# Replacing side chains on a minibinder for a streptococcal acetyltransferase

A tryptophan on a loop, with a tyrosine and a pair of glutamates just before it, is the landmark of this binding site. It belongs to the target, a GNAT family acetyltransferase from Streptococcus. The binder is an 87-residue miniprotein with a short N-terminal strand, a loop and two helices.

Target sequence: MAITGIEQADILEIDKQVRLRRYDGQHDFSFEWHQDLELVWLIDGDQERYSLDLLNRMYDYLSKNGECYFIEIFEDNQFIPIGDVTLFADDFAIAIGDKRYWKKGIGTKVLQRMIERAREVGLEEIPVEEIYDWNTGPRKLFEKCGFEAVEKTKKGWSYKMIL

Starting binder: SAFFFDFEDEEGMSEFDKLAARTAGSFMFLIFRAEVLERFLKKHLEESGEPDEEIEEFLEDVEKRRERLEARFEEFLEEVEEIRAAQ

This is the structural model for those sequences.
């Protein structure tokens, strides 16, 4: 959904292996990303899972309030979705849900492309609510990209990048 | 709030530290998904100015799940620190 009066793009190009594709209302394939059975078991004691209703509501709110894209990787002659990223007028959310693609530098490429997109649509800044003290890798990456710590939070620091 | 689960392990990390980082990533993925949803549900309720029982119940369910995730995550982090201190 447009956030500044500029229409959301259908595709944001990154490179030959990674692209961002506009959310089109189809998200059933992401159900598996939210079905971490070990964590669900540890939390609830029973095998309750992320319900389809919760998933539907989450994407409905993301797509109605920001530019929501699936992160896609090129594999076996096709692009497959592995996560999503949403740019809001006053917030930013990125998650790679397919654990096979963690620790491969994909999030870095997505962050850099979304910084560019935020400029293209005329945003003045990108806020980041919290980066945990434990999570030193993302902290270093965000700082390297030009994000600065703003204030202490319960478990880390908030960050912001001036565009 | 924005967060990655996609950065390379730092040079010199032990196998224990690599496993701990991956487990932390799983917790944070679910927590951040819940936090994003909570923020927008709260913003929706504030902007509408009218009660919406369905949205309020949904927000409460998401908050309870996130709180349970956060509690287990804190226990996990304490356990990791205890193991590191014993080495």
């Amino acid at each position: 959904m447009a956030i500044t009066g500029i229409e959301q793009a259908d595709i944001l190009e990154i490179d030959k292996q990674v692209r961002l594709r506009r959310y089109d209302g189809q998200h059933d394939f992401s159900f598996e990303w939210h079905q971490d059975l070990e964590l669900v078991w540890l939390i609830d004691g029973d095998q309750e899972r992320y319900s389809l209703d919760l998933l539907n509501r989450m994407y409905d709110y993301l797509s109605k309030n920001g530019e929501c894209y699936f992160i896609e990787i090129f594999e076996d002659n096709q692009f497959i979705p592995i996560g999503d990223v949403t740019l809001f007028a006053d917030d930013f959310a990125i998650a790679i849900g397919d654990k096979r693609y963690w620790k491969k530098g994909i999030g870095t490429k997505v962050l850099q492309r979304m910084i560019e997109r935020a400029r293209e649509v005329g945003l003045e800044e990108i806020p980041v609510e919290e980066i945990y003290d434990w999570n030193t890798g993302p902290r270093k990456l965000f700082e390297k990209c030009g994000f600065e710590a703003v204030e202490k939070t319960k478990k880390g620091w908030s960050y912001k990048m001036i565009l | 709030s924005a967060f990655f689960f996609d950065f390379e392990d730092e040079e010199g990390m032990s196998e224990f530290d690599k496993l701990a980082a991956r487990t932390a990533g799983s917790f944070m993925f679910l927590i951040f998904r819940a936090e994003v949803l909570e923020r927008f549900l709260k913003k929706h309720l504030e902007e509408s100015g009218e009660p919406d029982e369905e949205i309020e119940e949904f927000l409460e369910d998401v908050e309870k799940r996130r709180e349970r995730l956060e509690a287990r995550f804190e226990e996990f982090l304490e356990e990791v620190e205890e193991i590191r201190a014993a080495q």

Every structure and outcome here comes from a computed prediction, and none from a measurement. Each variant is made from, and compared with, the parent: the best design up to that point.

## D6E/R22D/V36W

Q: What happens when D6E in the binder's loop joins R22D/V36W in its first helix?

A: The variant scores below the parent. Binder Trp36 reaches target Leu62, Phe88 and Asp91, beyond the Ala93 that valine touches. However, Glu6 gives up hydrogen bonds to the target backbone from Lys104 to Ile106, and Asp22 loses one to target Lys99. These losses may outweigh the gain, but no replacement is isolated.

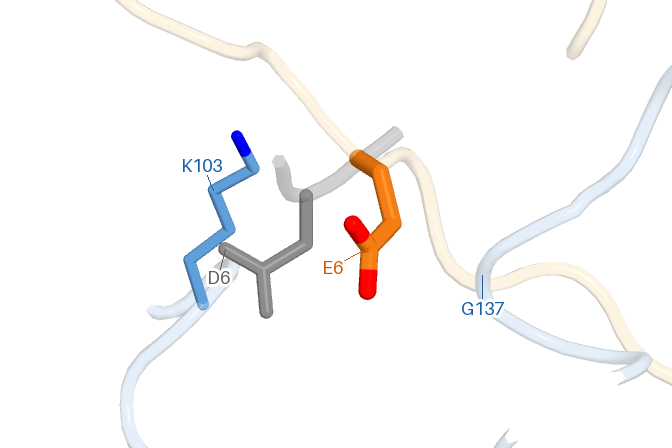
D6E near target Lys103 and Gly137, with the parent overlaid on the new pose, the old side chain gray, the new one orange and target residues blue. In every panel, a dashed line is a polar contact in that particular model; the text follows the consensus of the predictions, so the two can differ.

## F32A

Q: How does the first helix respond to F32A?

A: The replacement is expected to reduce affinity. Neither side chain touches the target consistently, so the contacts leave this unexplained.

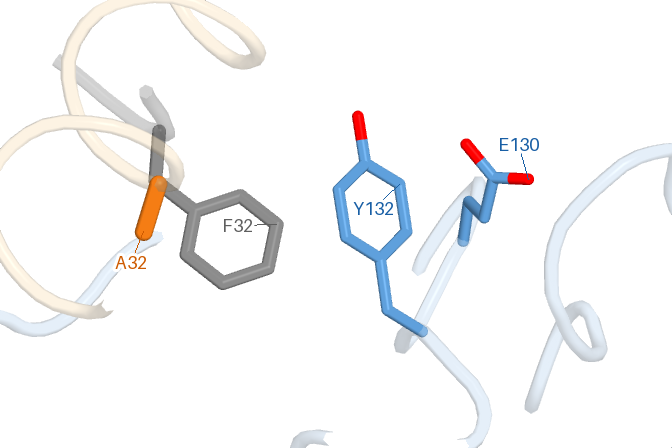
F32A beside target Glu130 and Tyr132.

## F58L

Q: What follows from F58L, an aromatic-to-aliphatic change in the second helix?

A: It comes out behind in the prediction. Binder Phe58 rests against target Leu54 and Arg57, whereas leucine only grazes the arginine. The broader ring probably covers a surface that leucine cannot span.

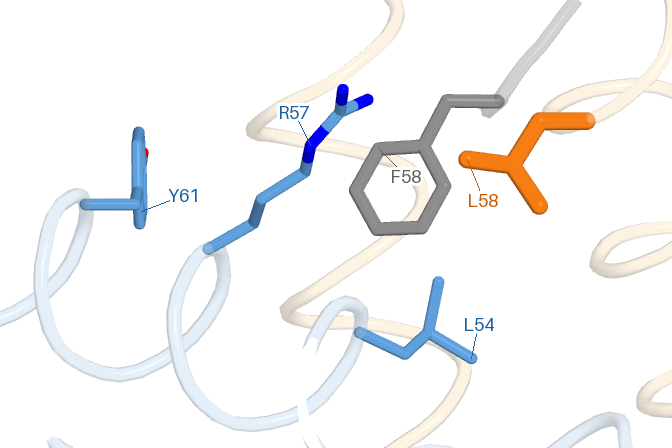
F58L with target Leu54, Arg57 and Tyr61.

## F5A/R22D

Q: How does F5A/R22D, in the loop and first helix, compare?

A: It scores about level with the parent. Binder Ala5 still meets target Trp102. Asp22 trades arginine's contacts with target Lys99 and Trp102 for a salt bridge to Lys103, perhaps an even exchange. Neither replacement is kept here.

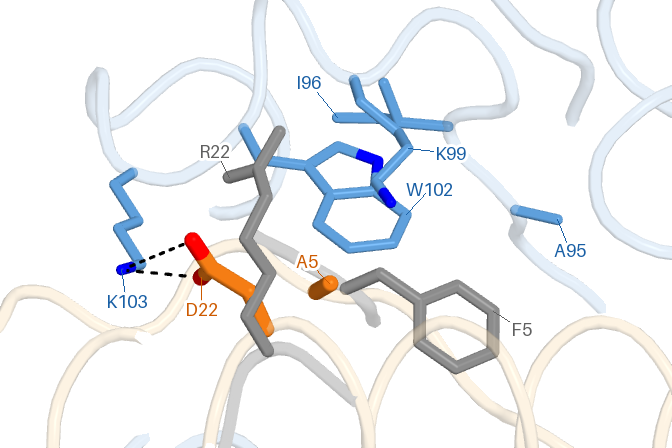
F5A/R22D near target Lys99, Trp102 and Lys103.

## F32M/E35A

Q: What does F32M/E35A do in the first helix?

A: Predicted affinity hardly moves, and the parent stays. Binder Met32 gains contact with target Tyr132 and Trp134, while Ala35 removes a negative charge near target Glu130. Losses elsewhere, including the hydrogen bond from binder Arg33 to target His34, may offset those changes.

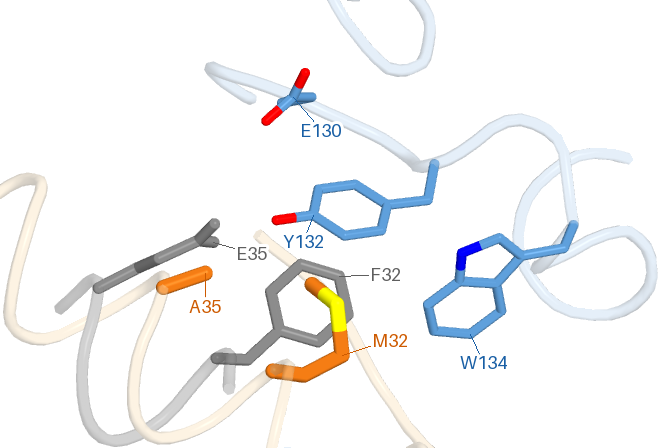
F32M/E35A with target Glu130, Tyr132 and Trp134.

## F4L/E8K/F29L

Q: What if two phenylalanines become leucines and a loop charge is reversed, in F4L/E8K/F29L?

A: Lower affinity is expected. In the first helix, Phe29 lies against target Trp33, His34, Ala95 and Gly97, a patch that leucine only skims. Binder Leu4 keeps hydrophobic partners, and position 8 stays marginal. Poorer filling at position 29 is a plausible cause, though it is not tested alone.

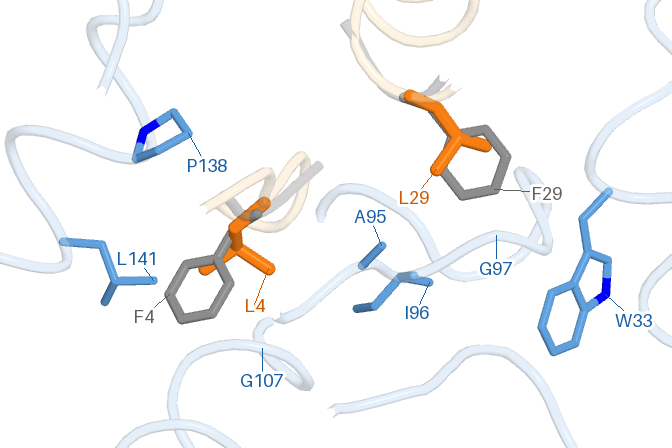
F4L/F29L among target Trp33, Ala95, Ile96, Pro138 and Leu141.

## E57S

Q: What comes of removing a second-helix charge with E57S?

A: The prediction is essentially unchanged, so the parent remains. This fits a position where neither glutamate nor serine has a lasting target partner.

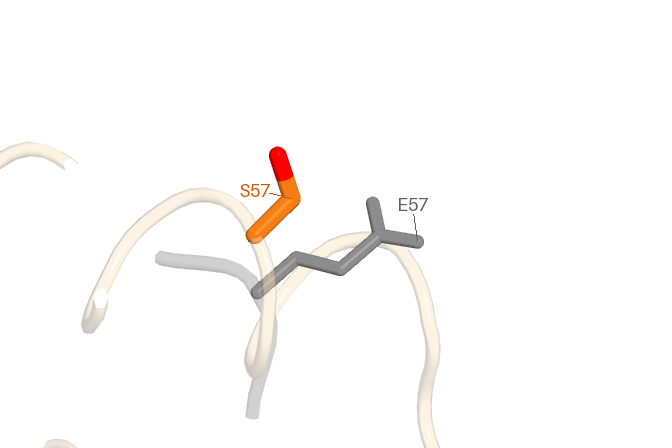
E57S, with no target residue near enough to show.

## L41M

Q: How does L41M fare in the first helix?

A: It roughly ties with the parent and is not adopted. Both side chains lean on target Tyr61, which seems to accept either hydrophobic shape.

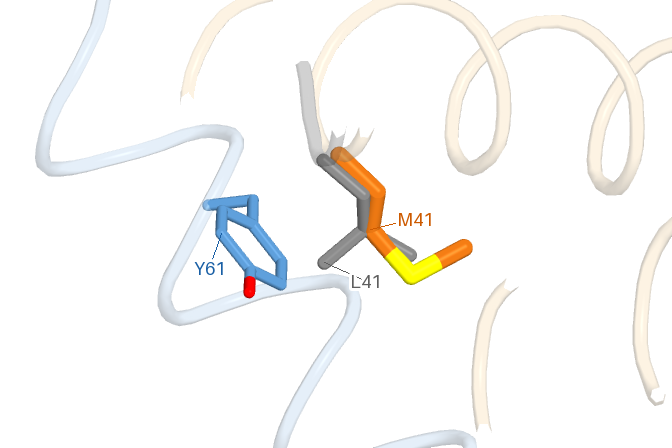
L41M beside target Tyr61.

## R22D/R39K/F40R

Q: What results from redistributing the first helix's charges with R22D/R39K/F40R?

A: The variant comes out ahead in the prediction and becomes the parent. Binder Arg40 preserves phenylalanine's contact with target Phe88, and adds Tyr61 and a salt bridge to Asp90. Arginine's hydrocarbon stem and charged tip plausibly suit this mix of rings and acids.

Binder Lys39 retains the bridge to target Glu129 but not to Asp91, and Asp22 makes only faint contact. The pose also shifts, pairing binder Asp61 with target Arg57, so the credit belongs to the set.

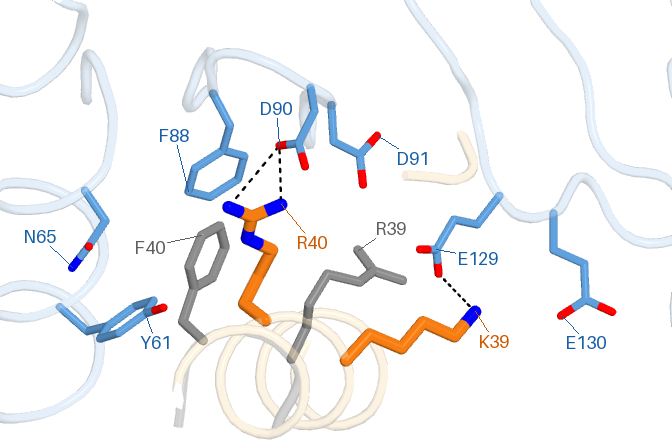
R39K/F40R with target Tyr61, Phe88, Asp90, Asp91 and Glu129.

## D6E/E8L

Q: What does the loop pair D6E/E8L do to this parent?

A: It is expected to enhance affinity, and both replacements carry forward. Binder Asp6 now only brushes target Lys103 and Lys104, so it has less to lose than in the starting design. The longer Glu6 hydrogen-bonds to the backbone of target Gly107, and binder His44 gains a hydrogen bond to target Tyr61. Position 8 remains peripheral. The new bonds may explain the gain, but the two replacements are not separated.

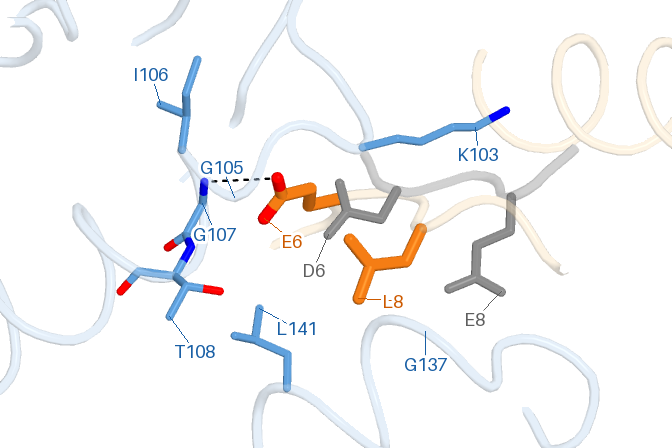
D6E/E8L near target Lys103, Gly105 and Gly107.

## S1T

Q: What is the effect of S1T, which adds a methyl group on the binder's strand?

A: The variant scores below the parent. Thr1 keeps serine's backbone hydrogen bond to target Asp91 and adds backbone pairing with Phe92 and Ile94. Binder Lys39, however, loses its salt bridge to target Glu129, which may cost more than the pairing supplies.

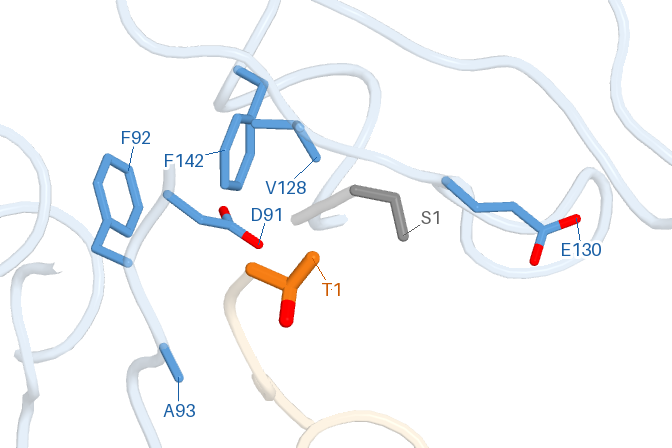
S1T near target Asp91, Phe92 and Glu130, with the parent overlaid on the new pose.

## E57R

Q: What happens when E57R reverses a charge in the second helix?

A: Predicted affinity falls sharply. The binder's Glu57 lies just within reach of the target's Arg57, and the new arginine finds no stable partner. Binder Asp61 loses its bridge to that target arginine, and binder Ile55 leaves target Tyr61. Since serine is tolerated in an earlier parent, repulsion seems likelier than a need for glutamate.

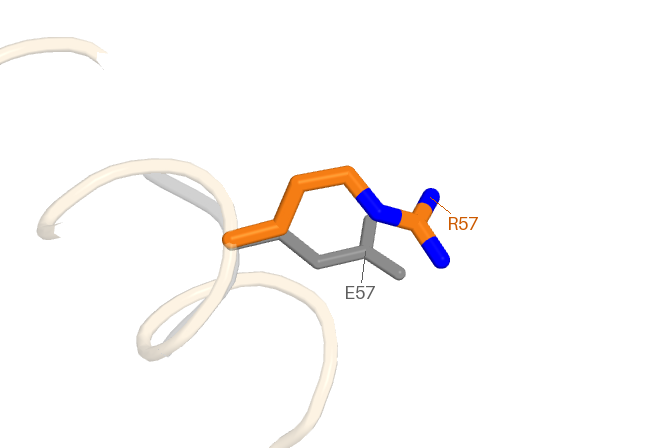
E57R, with the parent overlaid on the new pose and no target residue near enough to show.

## S1D/F73S

Q: How does S1D/F73S, in the strand and second helix, turn out?

A: It falls behind the parent in the prediction. Binder Asp1 keeps the backbone hydrogen bond but puts a negative charge beside target Asp91 and Glu129, suggesting repulsion. Binder position 73 has no regular target contact before or after, although an effect on the fold cannot be excluded.

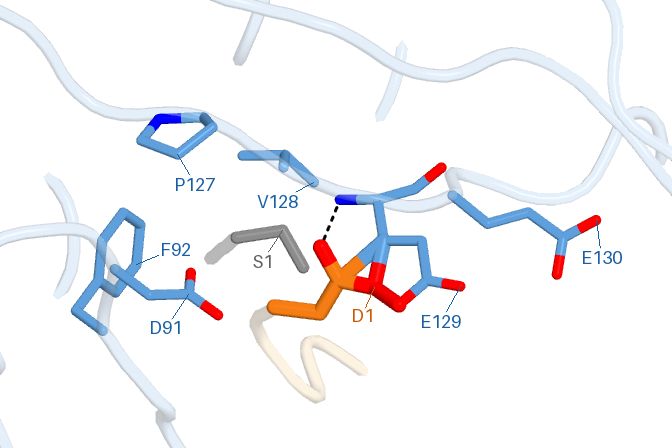
S1D near target Asp91, Glu129 and Glu130.

## F4Y/L8M/R33H

Q: What does F4Y/L8M/R33H do across the loop and first helix?

A: It scores far below the parent. The binder cannot be placed reliably, so its new contacts are unknown. In the parent, Phe4 touches target Leu141, while Arg33 bridges to target Asp84 and contacts His34 and Met58. A shorter, mostly neutral histidine would probably lose that bridge, but the other replacements may share the blame.

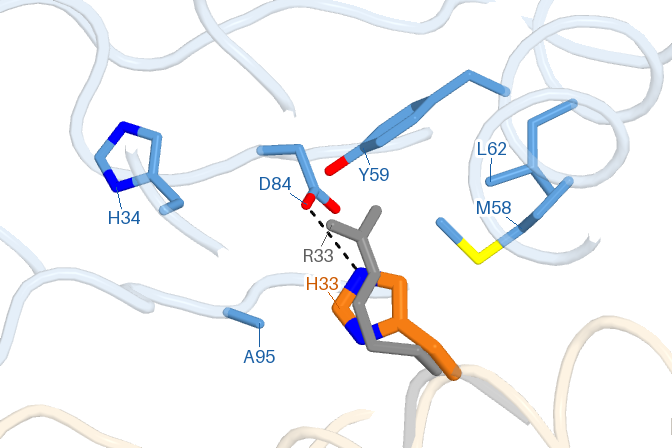
R33H with target His34, Met58 and Asp84.

## R65H

Q: What is predicted for R65H in the second helix?

A: A large reduction in affinity is expected. Binder Arg65 only grazes target His34, and histidine settles against target Leu54, so the local contacts do not explain it. Distant changes may matter: binder Val36 leaves target Ala93, binder Lys39 switches to target Glu130, and binder Glu47 approaches the like-charged target Asp90.

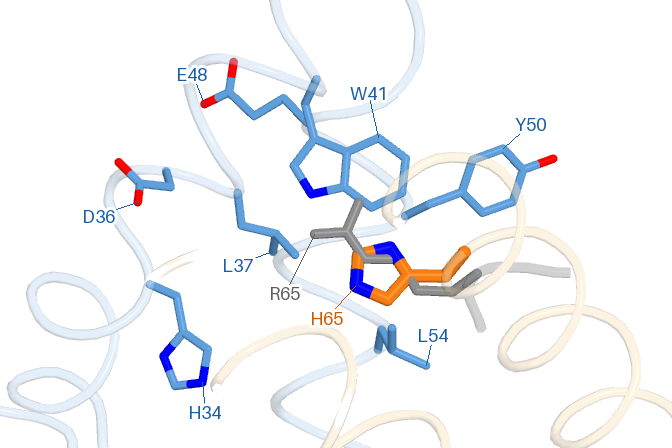
R65H among target His34, Trp41 and Leu54.

## S1L

Q: How does the strand respond to the hydrophobic replacement S1L?

A: The variant comes out behind in the prediction. Leu1 loses the backbone hydrogen bond to target Asp91 and makes only glancing contact with Ile94. Its bulk may fit poorly where serine sits.

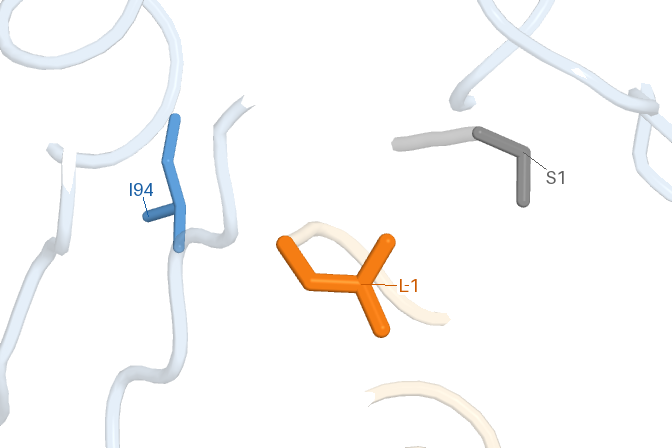
S1L beside target Ile94, with the parent overlaid on the new pose.

## V36W

Q: What does V36W do alone in the current parent?

A: It scores above the parent and is kept. Valine touches only target Ala93, while tryptophan also covers Leu62 and Phe88 and hydrogen-bonds to Asp91. The indole, a broad ring system with an NH donor, appears suited to a hydrophobic patch edged by an acid. The pose shifts, bringing binder Ala2 against target Pro138 and binder Phe3 against target Ala95. Trp36 makes the same contacts in D6E/R22D/V36W, so that result probably reflects its companions or the different parent.

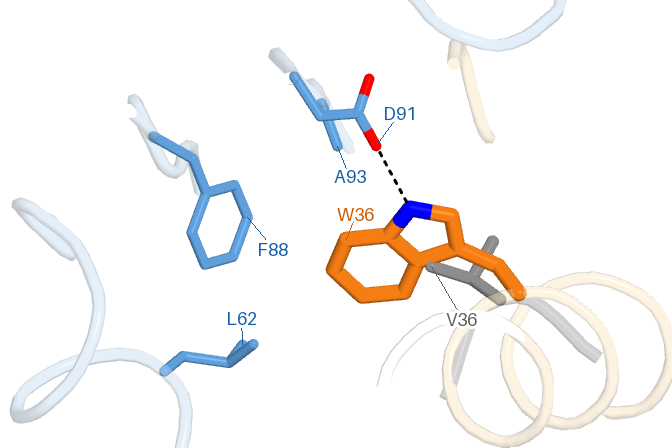
V36W with target Leu62, Phe88, Asp91 and Ala93, the parent overlaid on the new pose.

## D6E/E8L/R22D/V36W/R39K/F40R

These six replacements make the best design overall, which scores far above the starting binder in the prediction.

Final binder: SAFFFEFLDEEGMSEFDKLAADTAGSFMFLIFRAEWLEKRLKKHLEESGEPDEEIEEFLEDVEKRRERLEARFEEFLEEVEEIRAAQ

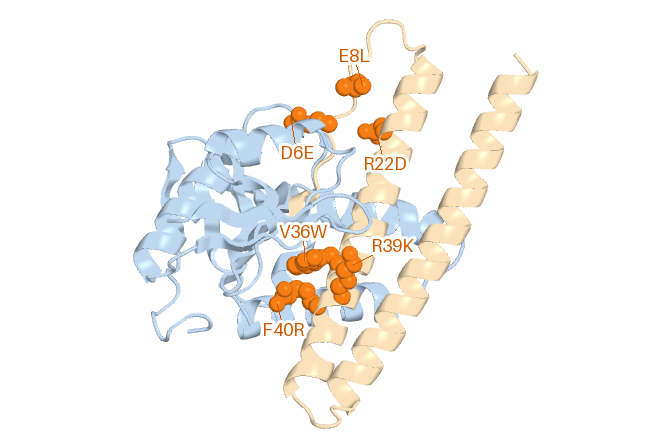
The final complex, with the target pale blue, the binder pale orange and side chains that differ from the start as orange spheres.

## What the target wants from a binder

On the first helix, the predictions favor tryptophan at binder position 36, against target Leu62, Phe88 and Ala93. They also favor positive side chains at binder positions 39, 40 and 43, facing target Asp90, Asp91, Glu129 and Glu130. Binder Phe29 near target Trp33 and binder Arg33 opposite target Asp84 look worth preserving, although that evidence comes from combined replacements. Binder position 32 seems to prefer a large hydrophobic residue, while 41 accepts leucine or methionine.

On the second helix, they favor Phe58 and Asp61 beside target Arg57, and arginine over histidine at binder position 65. At the N-terminus, where the final strand pairs with the target backbone, serine is preferred at position 1. Glu6 with Leu8 suits the adjoining loop in the later pose.

The predictions argue against a positive charge at binder position 57, bulkier or acidic residues at 1, alanine at 32 and leucine at 58. These preferences can depend on the parent: D6E, R22D and V36W come out behind together in the starting binder, yet all three belong to the final design.